# Substitutions in a nanobody against Mycobacteroides single-stranded DNA-binding protein

Target sequence: MAESSVTFIGRLGGDVDLKFLSGGNTAVANFSLAHTPRKKEGNEWVDAGPTTWLNVKCFKAVAEGAADSLGRGDEVVVVGKLRTEEWIDKDTGGKRSKIVLLADTVAKSVKPRSQGSGSHSATTNNGWDGSDEEPPF

Starting nanobody: QVQLQESGGGLVQAGGSLRLSCAASGNTDNLNYMGWYRQAPGKEREFVAGIFGKYKNYADSVKGRFTISRDNAKNTVYLQMNSLKPEDTAVYYCAARRMGGTDFYWGQGTQVTVSS

This is the structural model for those sequences.
Amino acid sequence: MAESSVTFIGRLGGDVDLKFLSGGNTAVANFSLAHTPRKKEGNEWVDAGPTTWLNVKCFKAVAEGAADSLGRGDEVVVVGKLRTEEWIDKDTGGKRSKIVLLADTVAKSVKPRSQGSGSHSATTNNGWDGSDEEPPF
Amino acid sequence: QVQLQESGGGLVQAGGSLRLSCAASGNTDNLNYMGWYRQAPGKEREFVAGIFGKYKNYADSVKGRFTISRDNAKNTVYLQMNSLKPEDTAVYYCAARRMGGTDFYWGQGTQVTVSS
Repeated sequence: MAESSVTFIGRLGGDVDLKFLSGGNTAVANFSLAHTPRKKEGNEWVDAGPTTWLNVKCFKAVAEGAADSLGRGDEVVVVGKLRTEEWIDKDTGGKRSKIVLLADTVAKSVKPRSQGSGSHSATTNNGWDGSDEEPPF
Repeated sequence: QVQLQESGGGLVQAGGSLRLSCAASGNTDNLNYMGWYRQAPGKEREFVAGIFGKYKNYADSVKGRFTISRDNAKNTVYLQMNSLKPEDTAVYYCAARRMGGTDFYWGQGTQVTVSS
């Protein structure tokens, strides 16, 4: 059967949320990833569009590994399948849904975090931190 | 192999407190998950609380009353049980699992009896 398989590269927007199901036998982790496209204009990198946010869910060994190794701002490559989760909003009674990436693999980037340029603290002339590197969170 | 040894069970009046301890010994490499489970007479064993690094989970029936903690240097997990109820009467088992594994190591259990 066909799957909506994707690769998503982004930075964690917050800490991993880890829970255990079935009396602790099955770990489940949730986290959000963010990606903001960048482009080079002249001698500087600028945003090329709005941030894409994606909810990631992992199970079992992948969930435990993510919880053990990942934190806010870490860059990861996630390979998985897109799914929609639905629920009834307790406060309004209406249906809610979100797209979730069910991760098969989560790989942490080993690239050291870059620091913004100190000479371009304002975002007006050189982008949002004045460097050609991805801004750290 | 891992051995788990519980302590701290006993008889206590409703509203009282007990603190359970579970020490892990042997090859404790990657013994990242530790937890407490309980089994009342005639019931299935049920989850009480679990700890994995900084992450803690509790069964709804014990939230706000029980606190799990771990001393990583001693490979010892604790369960502080406050505001005990007769419904908390059970044999309490310590359990542990290696990161990514599926097989639990189990202690022999310690009896907790809460009298009304």

The site combines a loop and strand running from target Asp15 to Asn25 with a helix bearing Glu64, Ala67 and Asp68. Hydrophobic Leu18 and Phe20 lie among acidic side chains and accessible backbone groups.

All structures and binding effects here are computed, not measured. Numbering is sequential along each chain. Substituted residues belong to the nanobody, and their contact partners to the target. Each variant is compared with the parent sequence, the best design so far.

## Aspartate in place of Asn57, alanine in place of Met99, isoleucine in place of Thr102

In CDR2, Asn57 touches target Lys19 and hydrogen-bonds to the Phe20 backbone. In CDR3, Met99 rests against Glu64 and Asp68, while Thr102 has no consistent partner.

The predicted loss is large, with no reliable binding arrangement. Shortening Met99 may remove support from the helix, but no contacts are available to test this.

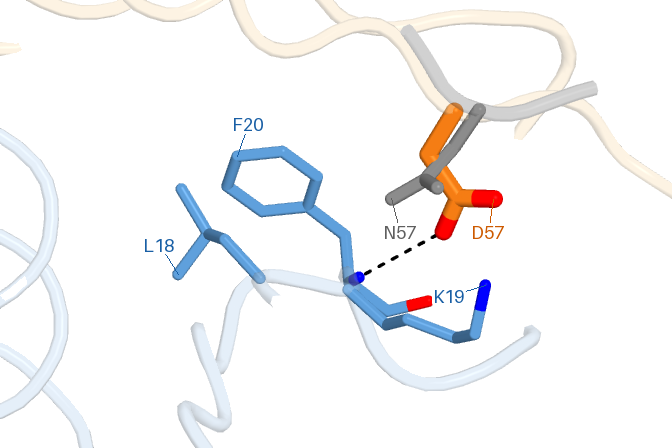
Aspartate in place of Asn57 near target Leu18, Lys19 and Phe20, with the old side chain gray, the new orange and target residues blue. These views use one predicted model apiece and draw its polar contacts as dashes; a bond that most other predictions lack is treated as absent in the text.

## Isoleucine in place of Tyr33, histidine in place of Tyr55, aspartate in place of Asn57

Tyr33 in CDR1 meets target Phe20. Tyr55 covers Val16, Leu18 and Ala67 and bonds to the Val16 backbone, while Asn57 holds Lys19 and Phe20.

The modelled interaction gets stronger, and this variant becomes the parent sequence. The nanobody shifts, and Ile33 additionally reaches Leu21 and Glu64. His55 keeps tyrosine's packing but bonds to the Ala67 backbone instead. Asp57 hydrogen-bonds to the backbone from Phe20 to Ser22 and to the Ser22 side chain. A carboxylate suits such a run of donors, though the three substitutions share the credit.

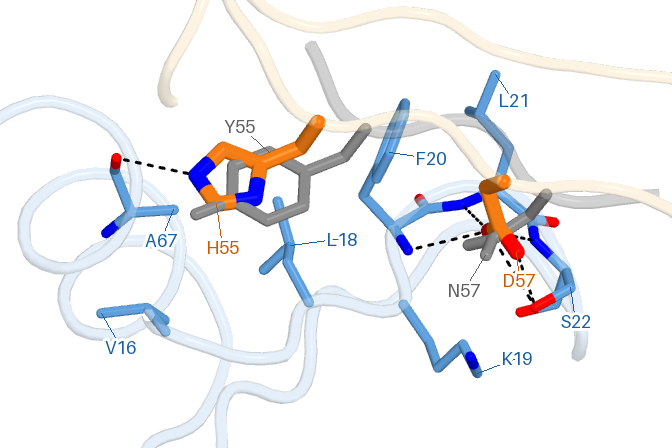
Aspartate in place of Asn57 and histidine in place of Tyr55, with target Val16, Leu18 through Ser22, and Ala67.

## Leucine in place of Ile33, glutamate in place of Asp57, leucine in place of Met99

Ile33 touches Phe20, Leu21 and Glu64, Asp57 lines Lys19 through Ser22, and Met99 meets the helix.

These conservative substitutions are predicted to be very damaging. Leu99 keeps its contacts, but the nanobody moves, leaving Leu33 only Phe20 and Glu57 a single backbone bond. Branching and length probably matter here.

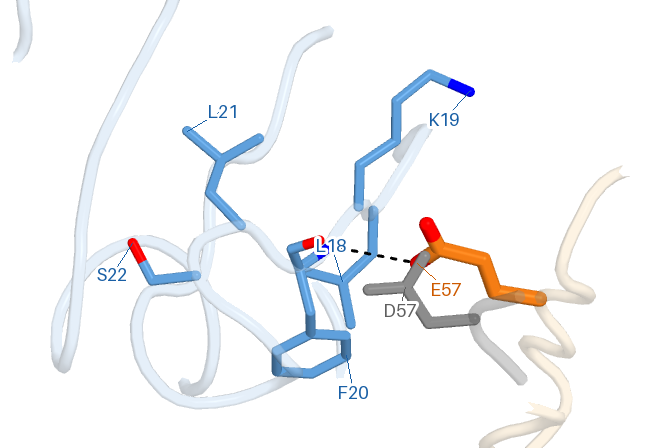
Glutamate in place of Asp57, beside target Leu18 through Ser22.

## Isoleucine in place of Gly50 and Phe52, valine in place of His55

Gly50 grazes Phe20 and Leu21, Phe52 spans Leu18, Phe20, Glu64 and Asp68, and His55 bonds to Ala67.

A large predicted loss follows. Both isoleucines find packing partners, but Val55 loses Val16 and the hydrogen bond, which its side chain cannot form. Added hydrophobic contact apparently fails to compensate.

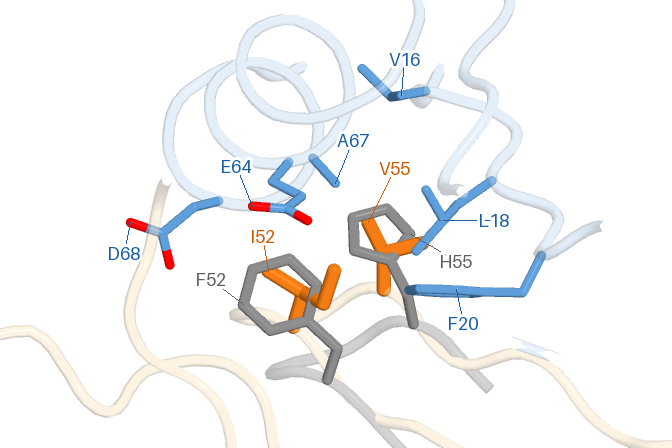
Isoleucine in place of Phe52 and valine in place of His55, among target Val16, Leu18, Phe20, Glu64, Ala67 and Asp68.

## Valine in place of Ile33 and Thr102, phenylalanine in place of His55

Ile33 reaches from Phe20 to Glu64, His55 links Val16 with Ala67, and the Thr102 backbone bonds to Asn25.

The modelled interaction gets much weaker. In a shifted arrangement, Val33 retains only Phe20 and Val102 loses its partner. Phe55 loses Val16 and the Ala67 bond, suggesting that a ring without polar atoms is insufficient.

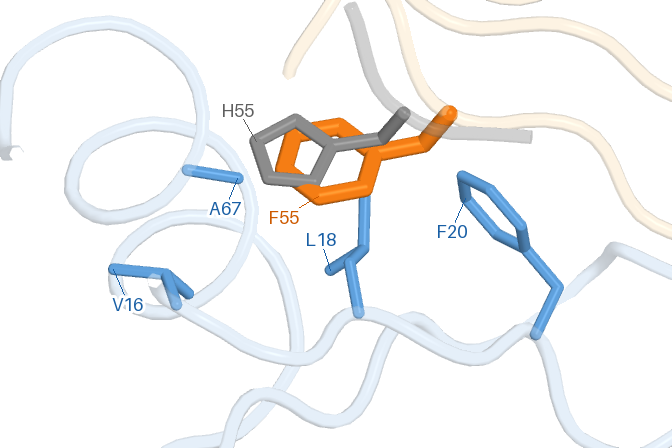
Phenylalanine in place of His55, near target Val16, Leu18, Phe20 and Ala67.

## Tyrosine in place of Gly35, serine in place of Gly100 and Thr102

Gly35 lightly brushes Leu21. The backbones of Gly100 and Thr102 bond to Glu64 and Asn25, respectively.

The combination is predicted to be tolerated, without improvement, so the parent sequence stays. Tyr35 reaches Phe20, and Ser100 preserves the backbone bond. New packing may offset the contacts lost with Leu21, Ser22 and Asn25.

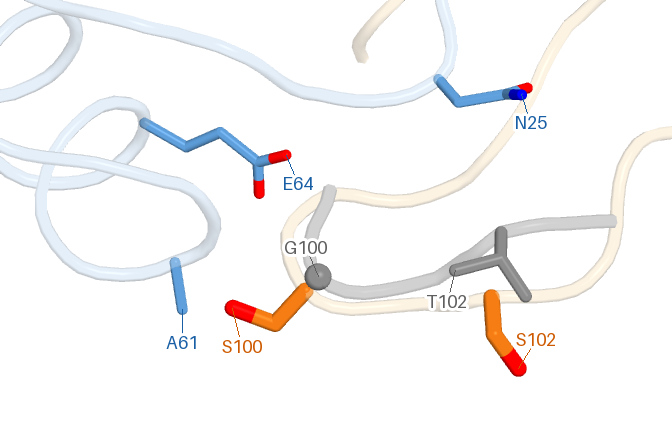
Serine in place of Gly100 and Thr102, with target Asn25, Ala61 and Glu64.

## Lysine in place of Asn32, leucine in place of Phe52, serine in place of Lys56

Asn32 has no regular partner, Phe52 lies between strand and helix, and Lys56 only skims Phe20.

This variant is predicted to be advantageous and becomes the parent sequence. Lys32 forms a salt bridge with target Asp68, Leu52 keeps Leu18 and Glu64, and Ser56 stays peripheral. Framework Phe47 trades Leu21 and Ser22 for Phe20, Gly23 and Gly24. Pairing a positive charge with the acidic helix plausibly helps, although no variant isolates it.

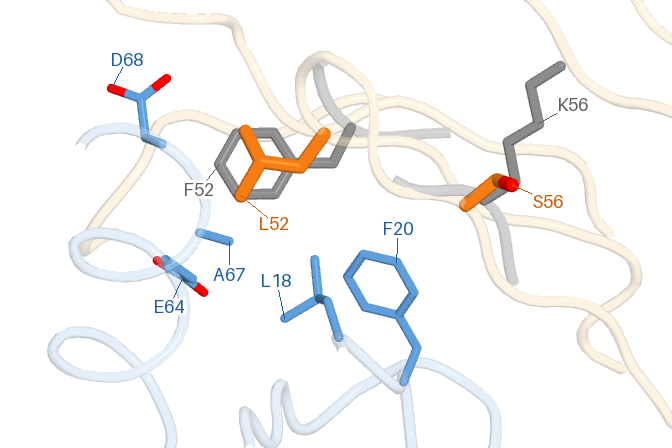
Leucine in place of Phe52 and serine in place of Lys56, near target Leu18, Phe20, Glu64, Ala67 and Asp68.

## Leucine in place of His55, glutamine in place of Asp57, arginine in place of Met99

His55 now bonds to the backbones of both Val16 and Ala67. Asp57 holds Lys19 and Phe20, and Met99 meets Glu64 and Asp68.

The predicted loss is severe, and no dependable complex emerges. Leucine cannot supply histidine's hydrogen bonds, but the cause remains uncertain.

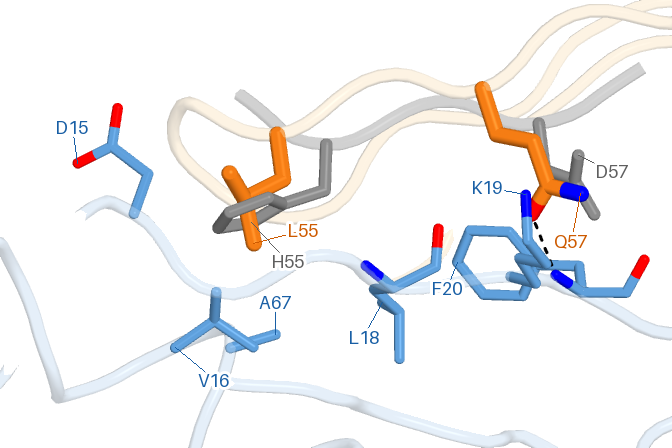
Leucine in place of His55 and glutamine in place of Asp57, with target Asp15, Val16, Leu18 through Phe20, and Ala67.

## Leucine in place of Ile51, histidine in place of Ser56, glutamate in place of Arg97

Ile51 and Ser56 hardly reach the target, whereas Arg97 in CDR3 forms a salt bridge with Glu64.

Modelled binding weakens sharply. Leu51 and His56 remain marginal, while Glu97 puts a negative charge beside Glu64. Repulsion likely outweighs a new bridge between nanobody Asp57 and target Lys19.

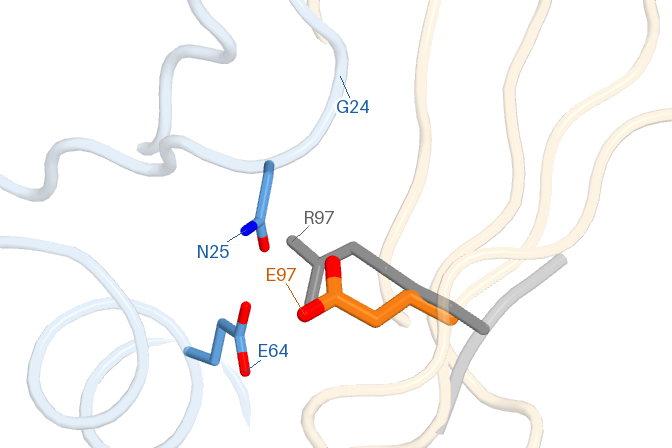
Glutamate in place of Arg97, near target Gly24, Asn25 and Glu64.

## Methionine in place of Gly50, lysine in place of Arg97, tyrosine in place of Met99

Gly50 grazes Phe20, Arg97 pairs with Glu64, and Met99 covers Glu64 and Asp68.

The result is a predicted loss. Met50 settles against Phe20, Lys97 keeps the salt bridge, and Tyr99 exchanges Asp68 for Gly65. These contacts do not clearly explain the decline.

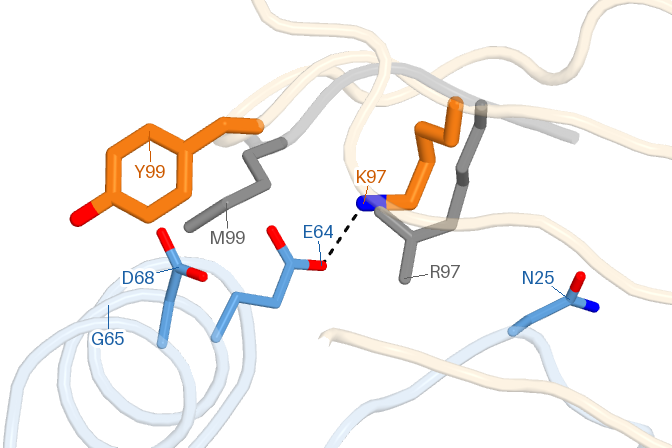
Tyrosine in place of Met99 and lysine in place of Arg97, with target Asn25, Glu64, Gly65 and Asp68.

## Histidine in place of Ile51, proline in place of His55, isoleucine in place of Phe104

Ile51 skims Phe20 and Phe104 brushes Gly24 and Asn25, while His55 joins the Val16 loop to the helix.

Together these are predicted to be highly damaging. Ile104 packs more closely and His51 stays marginal, but Pro55 makes no lasting contact. Losing that anchor is the likeliest cause.

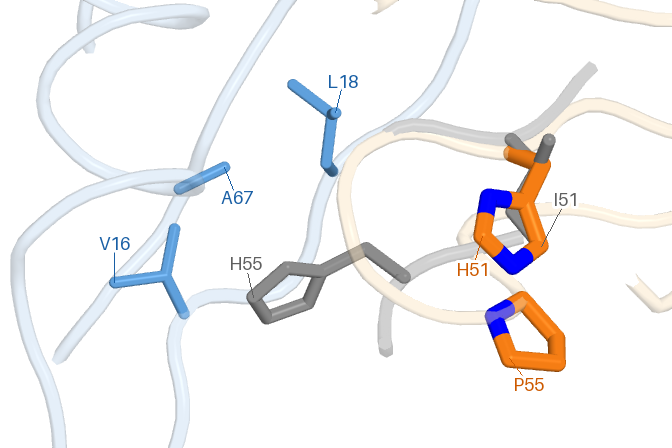
Proline in place of His55 and histidine in place of Ile51, with target Val16, Leu18 and Ala67.

## Glutamate in place of Ile51, phenylalanine in place of Leu52, arginine in place of Lys54

Ile51 is peripheral, Leu52 touches Leu18 and Glu64, and Lys54 forms a salt bridge with Asp15.

The modelled interaction becomes far weaker. Phe52 adds Ala67 and Asp68, but Arg54 leaves Asp15 for the Leu70 backbone, so retaining charge does not preserve the bridge. Glu51, still barely engaged, might also disturb the nanobody's own packing.

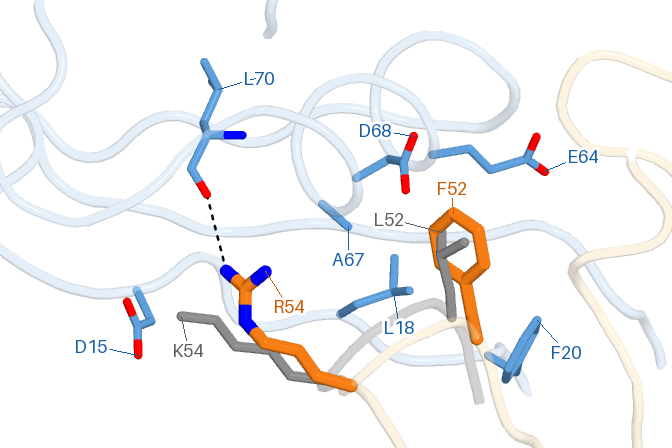
Phenylalanine in place of Leu52 and arginine in place of Lys54, among target Asp15, Leu18, Phe20, Glu64, Asp68 and Leu70.

## Phenylalanine in place of Leu52, tyrosine in place of His55, histidine in place of Asp57

Leu52 meets Leu18 and Glu64, His55 makes two backbone bonds, and Asp57 bonds to Phe20.

This variant is predicted to be damaging. Phe52 broadens its packing, but Tyr55 keeps only the Val16 bond, and His57 loses its bond and Lys19. The missing polar contacts may count for more than the added surface.

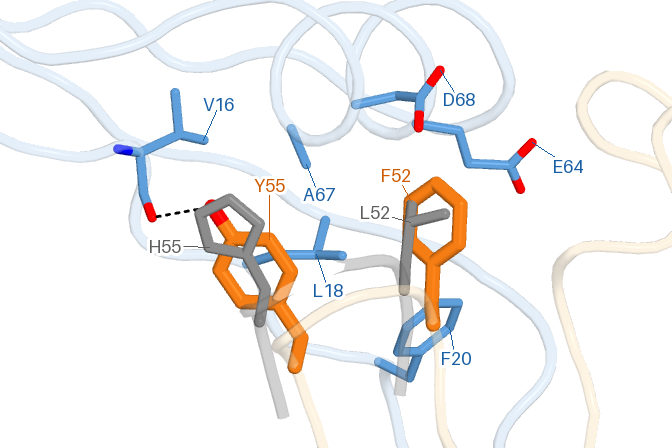
Phenylalanine in place of Leu52 and tyrosine in place of His55, near target Val16, Leu18, Phe20, Glu64, Ala67 and Asp68.

## Asparagine in place of Lys32, tyrosine in place of Ile33 and His55

Lys32, Ile33 and His55 touch the helix at Asp68, Glu64 and Ala67, respectively.

Restoring these starting residues brings a large predicted loss. Asn32 has no partner, Tyr33 touches only Phe20, and Tyr55 lacks the Ala67 bond. Three links to the helix disappear, suggesting that they matter collectively.

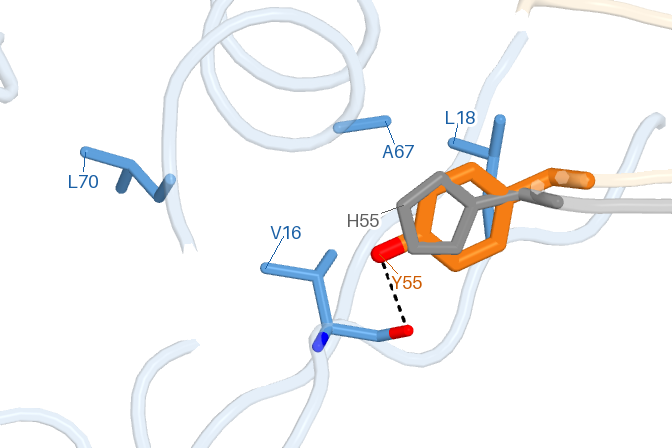
Tyrosine in place of His55, with target Val16, Leu18, Ala67 and Leu70.

## Aspartate in place of Ser56, alanine in place of Arg97, leucine in place of Met99

Ser56 grazes Leu18, while Arg97 and Met99 both engage Glu64.

Predicted binding falls steeply. Asp56 and Leu99 keep their predecessors' contacts, but Ala97 has none. Losing the salt bridge appears costly even without a like charge at this position.

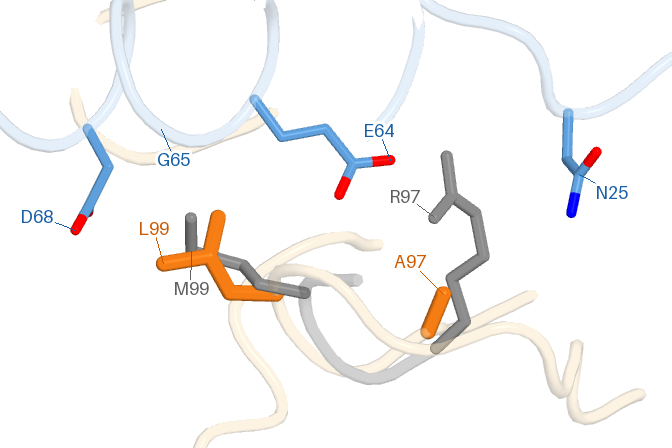
Leucine in place of Met99 and alanine in place of Arg97, near target Asn25, Glu64, Gly65 and Asp68.

## Isoleucine in place of Leu52 and Arg97, arginine in place of Ser56

Leu52 touches Leu18 and Glu64, Ser56 skims Leu18, and Arg97 pairs with Glu64.

The modelled interaction gets much weaker, leaving no trustworthy arrangement. This fits a need for positive charge at position 97, although the other substitutions may contribute.

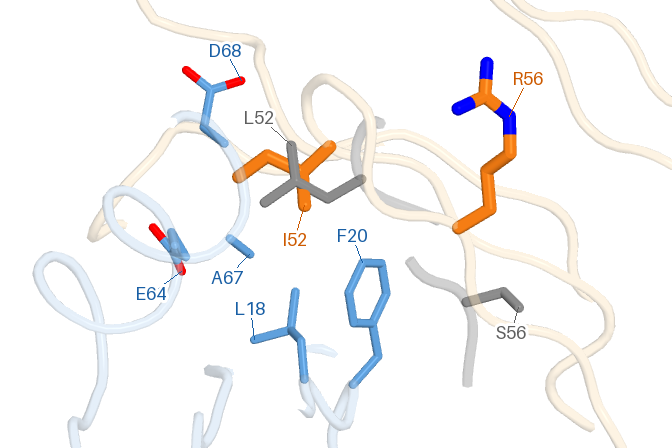
Isoleucine in place of Leu52 and arginine in place of Ser56, among target Leu18, Phe20, Glu64, Ala67 and Asp68.

## The resulting design and what the target favors

The best design carries Lys32, Ile33, Leu52, His55, Ser56 and Asp57. Its predicted gain over the start is large, with moderate confidence in the interface.

Final nanobody: QVQLQESGGGLVQAGGSLRLSCAASGNTDNLKIMGWYRQAPGKEREFVAGILGKHSDYADSVKGRFTISRDNAKNTVYLQMNSLKPEDTAVYYCAARRMGGTDFYWGQGTQVTVSS

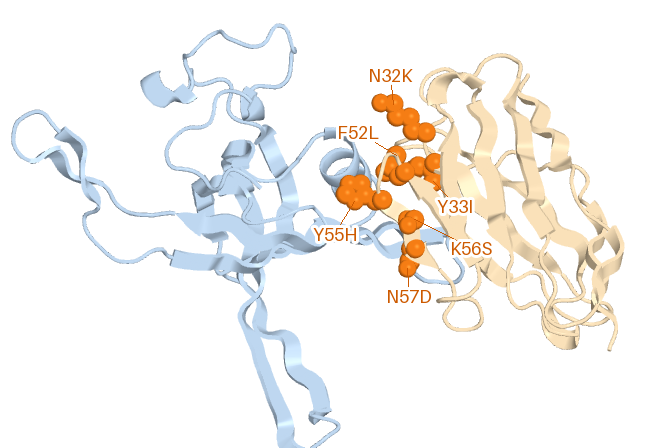
The final complex, with the target pale blue, the nanobody pale orange and side chains differing from the start as orange spheres.

The predictions favor positive charges facing the target's acids: nanobody Lys32 at Asp68, Lys54 at Asp15 and Arg97 at Glu64. They favor hydrophobic packing from Ile33 and Phe47 on Phe20, Leu52 on Leu18, and Met99 along the helix. Compact polar side chains suit the target backbone, with His55 linking Val16 to Ala67 and Asp57 bonding to Phe20.

Because substitutions come in groups, individual preferences remain inferences. The predictions discourage removing or reversing the charge at 97, making position 55 nonpolar, lengthening Asp57, and trading hydrogen bonds or salt bridges for extra hydrophobic bulk.